The starting design is a 64-residue helical minibinder that rests its second and third helices against an OmpR/PhoB-type domain-containing protein from Alphaproteobacteria. All structures and binding effects described here come from evaluating computer models of the interface, not from measurement.

Target sequence: MQMQANIVASGEAGRAGCCPHCGRSAETVIKRGAIVVTSDPLEILWNGRPVPLSPTEAHVFRTIAIRGRATYAAIDAALEAFGSNPATRPVVMMRIRRKFASVGCSDPFIRLGQHGVRLHIEADANGSTATVIGMGIDQVRIS

Starting binder: NRVERIVRRFRKAVEEVVKKYSSRSEKEEAVEKLYFKLIKLLEGDSDILKEVMSKASDITDDLL

Backbone model:
């Protein structure tokens, strides 16, 4: 059905899903070094450990992770779209930092002056800082 | 003006937080409480709140 005519980037049998050939977004998994952001469910891991972000915090983090950086204006817009007060951005960002620290990451952000942040990319367990976006994971269905 | 006075008080409060605590986690918890005080203070004035929170965030980033 939809799975036969469409491709889903999440490693499904879908064909026209989120992949470069179908023109749809393939933003199902984002890996940037030690950081992994999944979709459906939205989950953030650092070095294989789940980071205990709230739904709002996870949404903000994903906004940054998609491009590896975001302006504060973009983060404010993401908060608004999620139904949150953008005035809380500084609180949300500090809570994200604290929760990453709880799993061993000292600071997931690098400040871009007063403009925004980019992700602080640390090496994963294999020593890689590489970025993989989309369906990305070749070993997806192993277990 | 009102924004400038509030921001200056916030900066002074953050400077005291930096002097009082040695761990980043403790500093962040203290600053979070200061942010909520600002939000509560300015909840009826969204334009002023937005400007104040933006400047407060810059101060925190500079001092922490």
């Amino acid at each position: 059905m939809q799975m036969q005519a469409n491709i889903v980037a999440s490693g499904e049998a879908g064909r026209a899903g989120c992949c470069p050939h179908c023109g749809r977004s393939a933003e199902t998994v984002i890996k940037r070094g030690a950081i992994v952001v999944t979709s459906d469910p939205l989950e953030i891991l650092w070095n294989g450990r789940p980071v205990p972000l709230s739904p709002t915090e996870a949404h903000v983090f994903r906004t940054i992770a998609i491009r590896g950086r975001a302006t504060y204006a973009a983060i404010d817009a993401a908060l608004e779209a999620f139904g949150s007060n953008p005035a809380t951005r500084p609180v949300v960002m500090m809570r994200i930092r604290r929760k990453f620290a709880s799993v061993g990451c000292s600071d997931p952000f690098i400040r871009l002056g007063q403009h925004g942040v980019r992700l602080h990319i640390e090496a994963d367990a294999n020593g890689s800082t590489a970025t993989v976006i989309g369906m990305g994971i070749d070993q997806v269905r192993i277990s | 003006n009102r924004v400038e006075r509030i921001v200056r008080r916030f900066r002074k409060a953050v400077e005291e937080v930096v002097k009082k605590y040695s761990s980043r986690s403790e500093k962040e918890e203290a600053v979070e409480k200061l942010y909520f005080k600002l939000i509560k203070l300015l909840e009826g004035d969204s334009d002023i709140l937005k400007e104040v929170m933006s400047k407060a965030s810059d101060i925190t980033d500079d001092l922490l």

Residues numbered up to 64 below are the binder's, and higher numbers are the target's. From helix 2, E28 and V31 touch M94, Y35 covers P90, V91 and M94, F36 lies against V91 and R95, and I39 meets T88. E32 forms salt bridges with R95 and R98. From helix 3, L49, M53 and S57 cover A87 and P90, while D61 touches R111. Each variant is built on the best design so far, its parent sequence, and compared with it.

I39Q+M53L is predicted to bind far worse, and no reliable placement on the target emerges. Glutamine puts a polar amide where I39 met T88, and leucine branches where M53 stretched over A87 and P90. Either could disturb the fit.

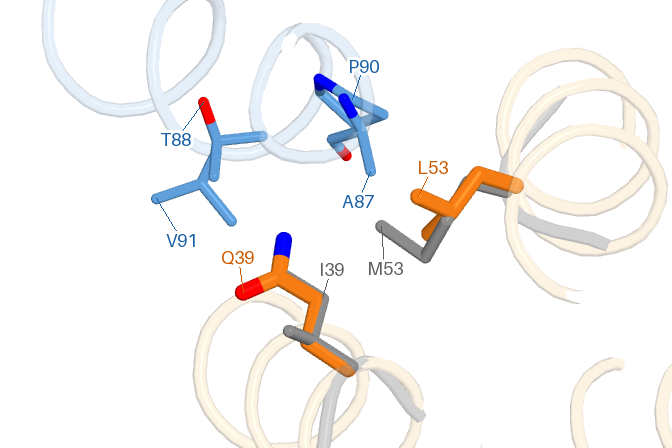
M53L and I39Q, overlaid on the parent pose near A87, T88, P90 and V91, with old side chains gray, new ones orange and target residues blue. Dashes in these pictures mark polar contacts in a single prediction; the text follows the consensus of the predictions, so the two can differ.

E28R+F36A+I39R brings a large predicted loss, also without a dependable pose. Alanine removes the ring that lay against V91 and R95, and the new arginines add positive charge opposite an arginine-rich surface, plausibly a poor match.

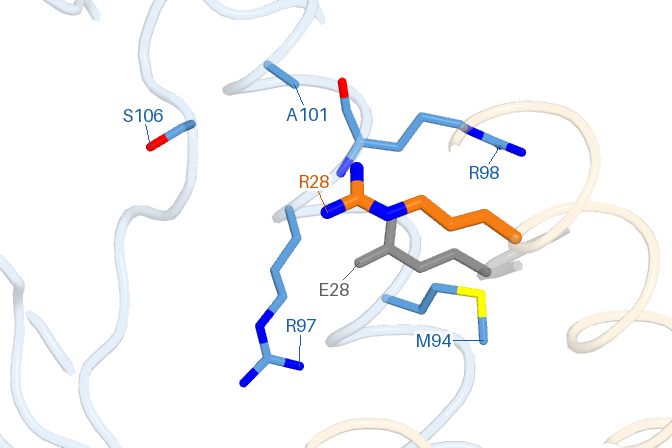
E28R beside target M94, R97, R98, A101 and S106.

F10Y+V18K+D58K scores about level with the parent sequence. Positions 10 and 18, in helix 1, have no lasting target contact before or after. K58 rests on Q114, which D58 only grazed, to no evident benefit.

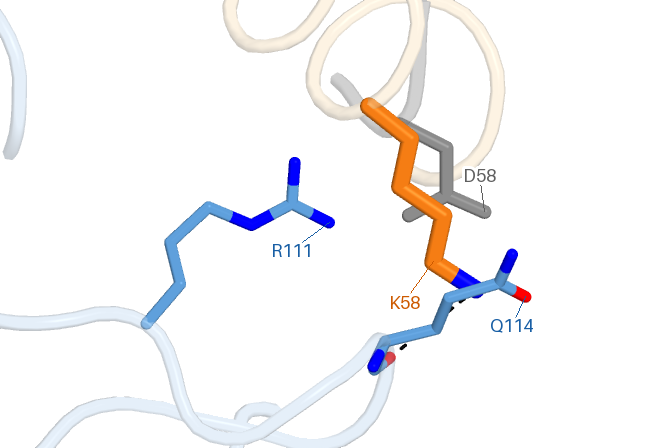
D58K near target R111 and Q114.

With V31Y+Y35I+D58T, the modelled interaction gets much weaker. Y31 takes over the P90, V91 and M94 patch, I35 falls short of M94, and T58 makes a backbone hydrogen bond with R111. The binder shifts, and the E32 salt bridge to R98 breaks. Moving the aromatic ring one helical turn apparently does not preserve the fit.

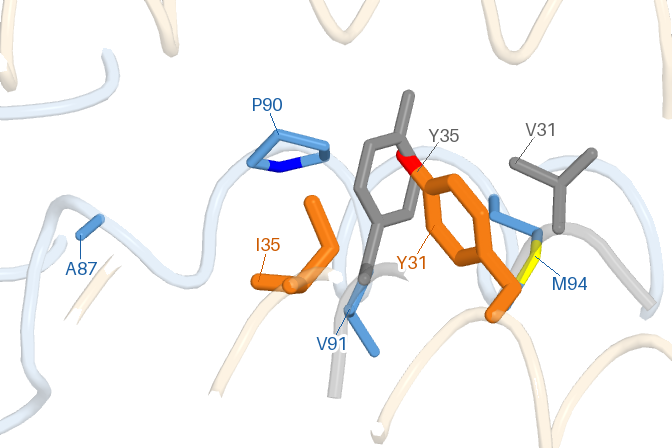
Y35I and V31Y against target A87, P90, V91 and M94.

V31E+E32D+S54N is expected to hurt badly, and the model cannot settle on a pose. Position 31 now brings a charge to hydrophobic M94. Aspartate keeps the charge of E32 but is one carbon shorter, perhaps too short to bridge R95 and R98. S54 had no regular contact.

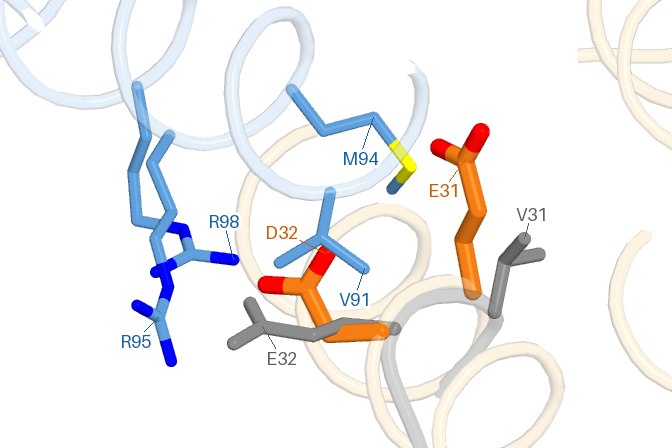
E32D and V31E, overlaid on the parent pose near target V91, M94, R95 and R98.

E28A+M53L scores far below the parent sequence, with its placement uncertain. Alanine gives up most of the side chain that touched M94, while leucine again reshapes the residue over A87 and P90. Their effects cannot be separated.

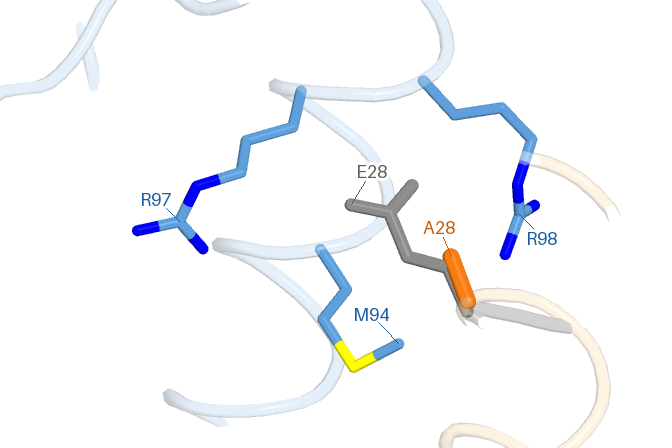
E28A, overlaid on the parent pose near target M94, R97 and R98.

For E29R+E32D+D58E, the predicted loss is large and no convincing complex forms. Positions 29 and 58 only brushed the target, so shortening E32 is a natural suspect, although R29 might also repel R98.

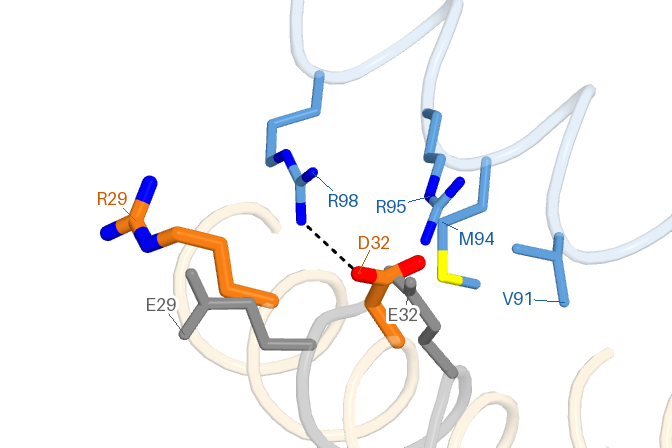
E32D and E29R near target V91, M94, R95 and R98.

E28M+K37S+D61E is predicted to bind better and becomes the parent sequence. M28 keeps the M94 contact and extends to R97 and R98, probably because a flexible nonpolar chain suits the hydrocarbon stems of arginines. The longer E61 still touches R111 and adds a salt bridge to R97, while position 37 stays off the interface. Unchanged R24 now pairs with D107, though close to the like charge of R97, and E29 settles against R98.

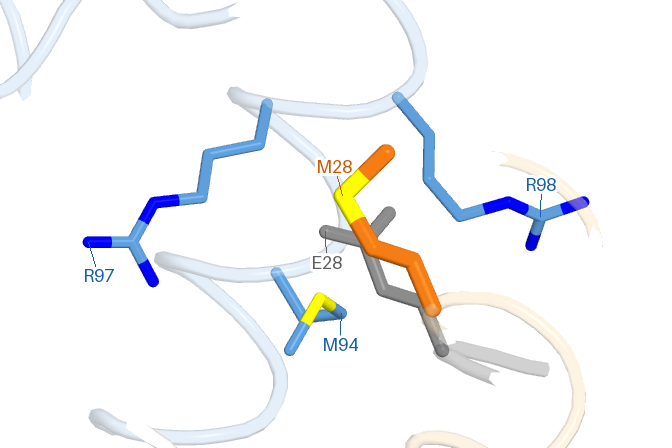
E28M against target M94, R97 and R98.

E29D+E32Y+Y35I is expected to hurt severely, leaving no trustworthy pose. It shortens an acid paired with R98, removes the one bridging R95 and R98, and strips the ring from P90, V91 and M94. Both charge pairing and packing are likely to suffer.

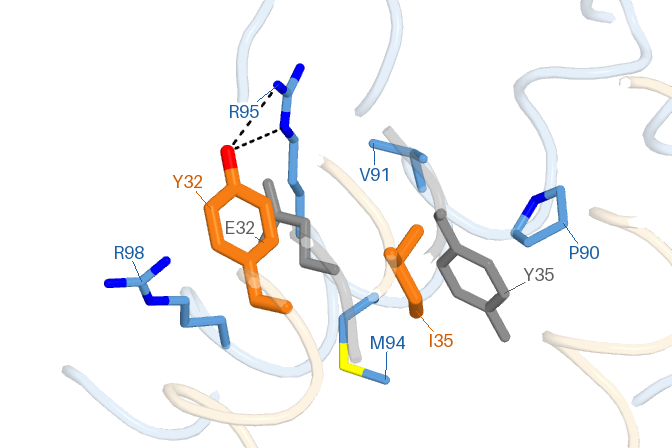
E32Y and Y35I near target P90, V91, M94, R95 and R98.

S25V+E29K+L64F gives a predicted gain, and all three mutations are carried forward. V25 reaches R98 and the terminal F64 reaches M94, with a backbone hydrogen bond to R97; neither position had a steady contact before. K29 still lies along R98, and R24 gains a hydrogen bond to the S106 backbone. The added packing seems to outweigh the loss of the salt bridges from positions 29 and 61.

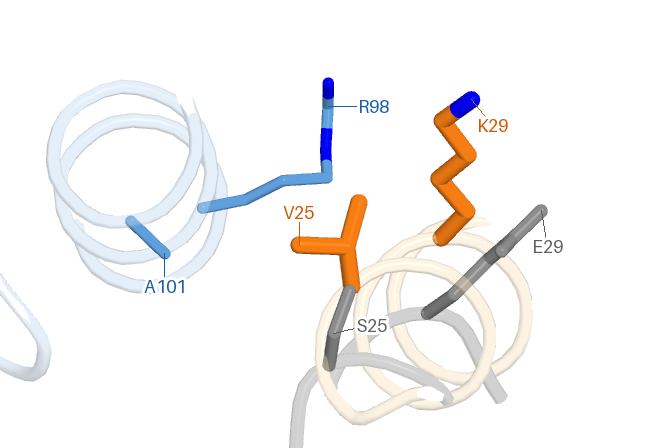
E29K and S25V beside target R98 and A101.

The modelled interaction becomes far weaker with R24N+V25W+K29W. The short, neutral N24 loses the links to S106 and D107. Both tryptophans touch R98, as their predecessors did, but E32 no longer packs against M94 or R98. Extra bulk appears not to replace what the arginine supplied.

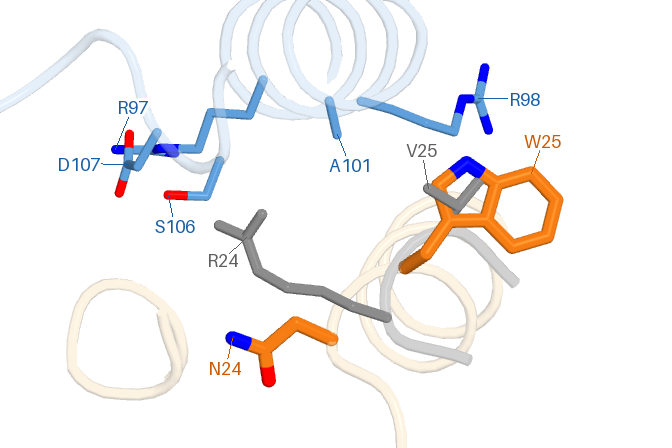
R24N and V25W near target R97, R98, A101, S106 and D107.

M28Y+K29T+V31L scores far below its parent. Y28 touches the same residues as methionine, and L31 meets M94 more fully than valine did. However, T29 only skims R98, and V25 and E32 lose their packing on it. A looser hold on that arginine may explain the result.

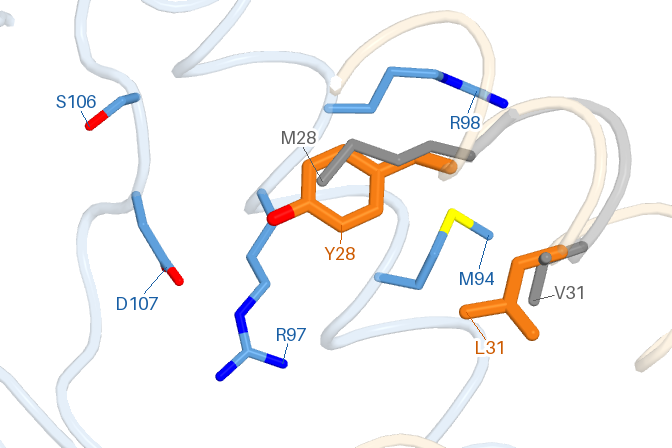
M28Y and V31L near target M94, R97, R98, S106 and D107.

R24Y+K29R+S57A is predicted to bind worse. Y24 trades the S106 and D107 links for a hydrogen bond to R97, and R29 brings positive charge close to R98. A57 keeps the P90 contact. F64 lets go of M94 and R97, and a restored salt bridge between E61 and R97 apparently does not compensate.

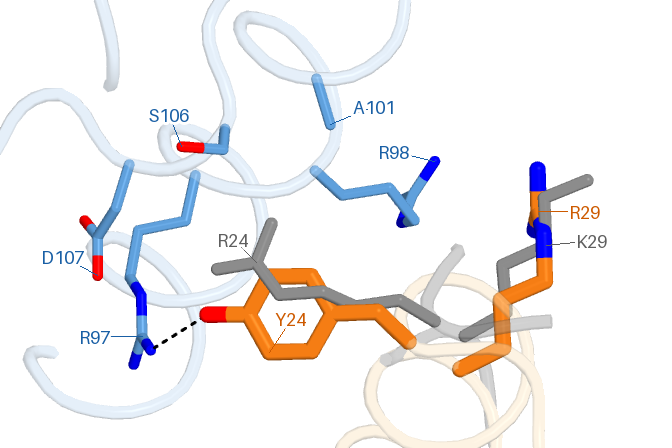
R24Y and K29R near target R97, R98, A101, S106 and D107.

F36L+L63Y is expected to help, and this variant becomes the parent sequence. L36 stays on V91 but leaves R95, position 63 has no persistent contact as either residue, and F64 loses its backbone hydrogen bond. The contacts do not explain the gain.

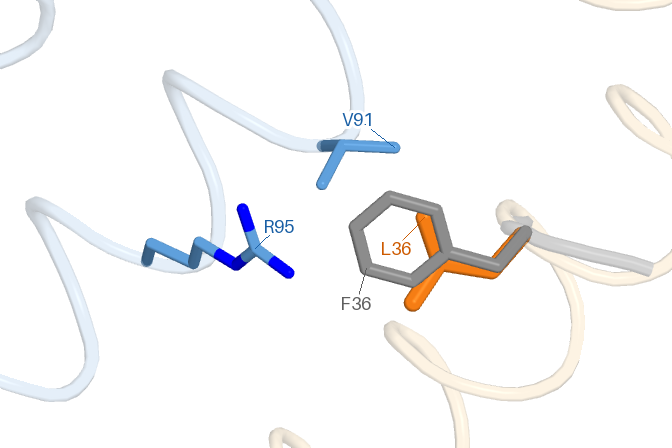
F36L beside target V91 and R95.

V25E+L36K produces a large predicted loss. E25 abandons the contact with R98 despite its complementary charge. K36 still touches V91 but puts a positive charge near R95. Both positions seem better served by nonpolar side chains, though neither mutation is tested alone.

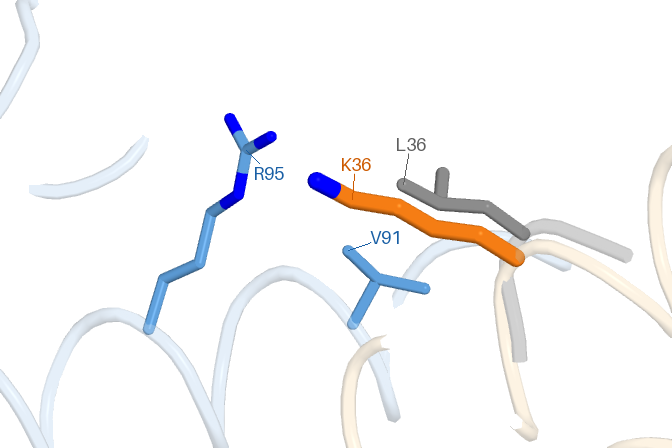
L36K beside target V91 and R95.

E51K+D62E leaves predicted binding essentially unchanged, and the parent sequence stays. Neither helix 3 position engages the target steadily, which is probably why even a charge reversal is tolerated.

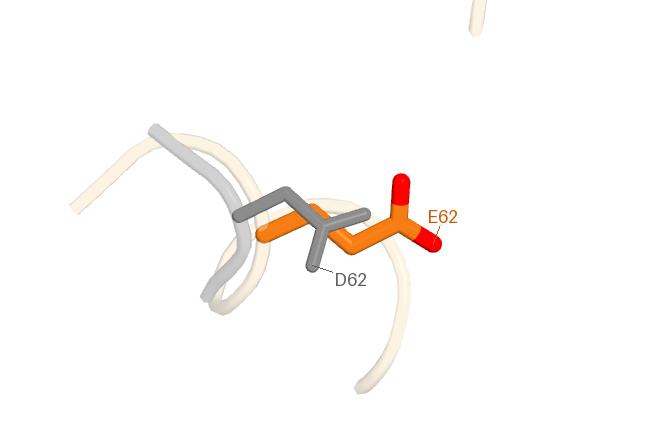
D62E, with no target residue close enough to be drawn.

K29E+L49F+M53L is predicted to bind much worse. E29 and F49 keep their contacts with R98 and A87, but L53 leaves P90 and scarcely reaches A87. Elsewhere Y35 loses M94 and E61 loses R111. Every variant containing M53L has scored far below its parent, which suggests that methionine's reach matters, although the mutation is never isolated.

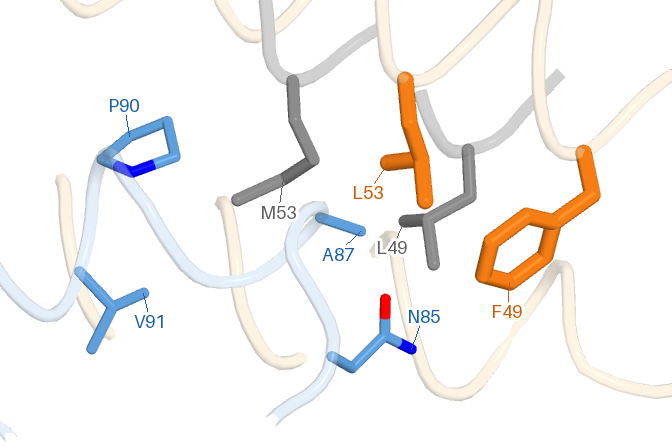
L49F and M53L near target N85, A87, P90 and V91.

The best design overall is therefore the F36L+L63Y variant, which also carries S25V+E28M+E29K+K37S+D61E+L64F. It is predicted to bind far better than the starting design, with a confidently modelled interface.

Final binder: NRVERIVRRFRKAVEEVVKKYSSRVEKMKAVEKLYLSLIKLLEGDSDILKEVMSKASDITEDYF

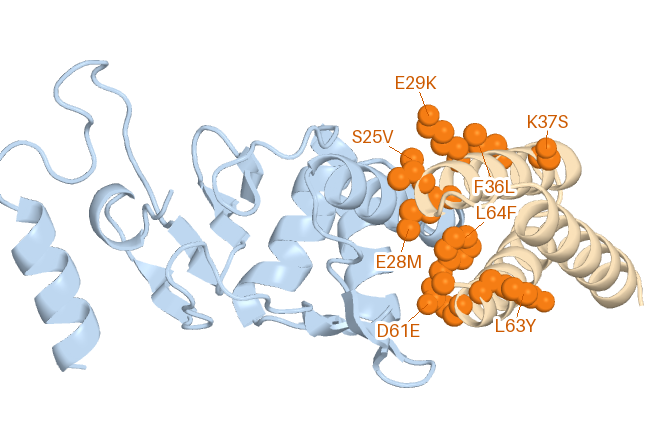
The final complex, with the target pale blue, the binder pale orange and side chains that differ from the start as orange spheres.

The predictions favor a binder that covers the target's nonpolar A87, P90, V91 and M94 while treating its arginines as both charges and packing surfaces. That means an aromatic Y35 at the center, compact hydrophobic residues at 31, 36, 39 and 49, a long flexible M53 on P90, and F64 against M94. V25, M28 and K29 pack around R98. The charged positions call for long side chains: E32 for R95 and R98, R24 for D107 and the S106 backbone, and E61 for R111 and, less consistently, R97.

Because mutations always come in groups, these preferences remain inferences. The predictions argue against shortening or neutralizing E32, removing R24 or the Y35 ring, branching position 53, and adding bulky rings at 25, 28, 29 or 31. They also disfavor putting polar groups in place of hydrophobic contacts, or positive charge right beside R95 and R98, although lysine at 29 is tolerated.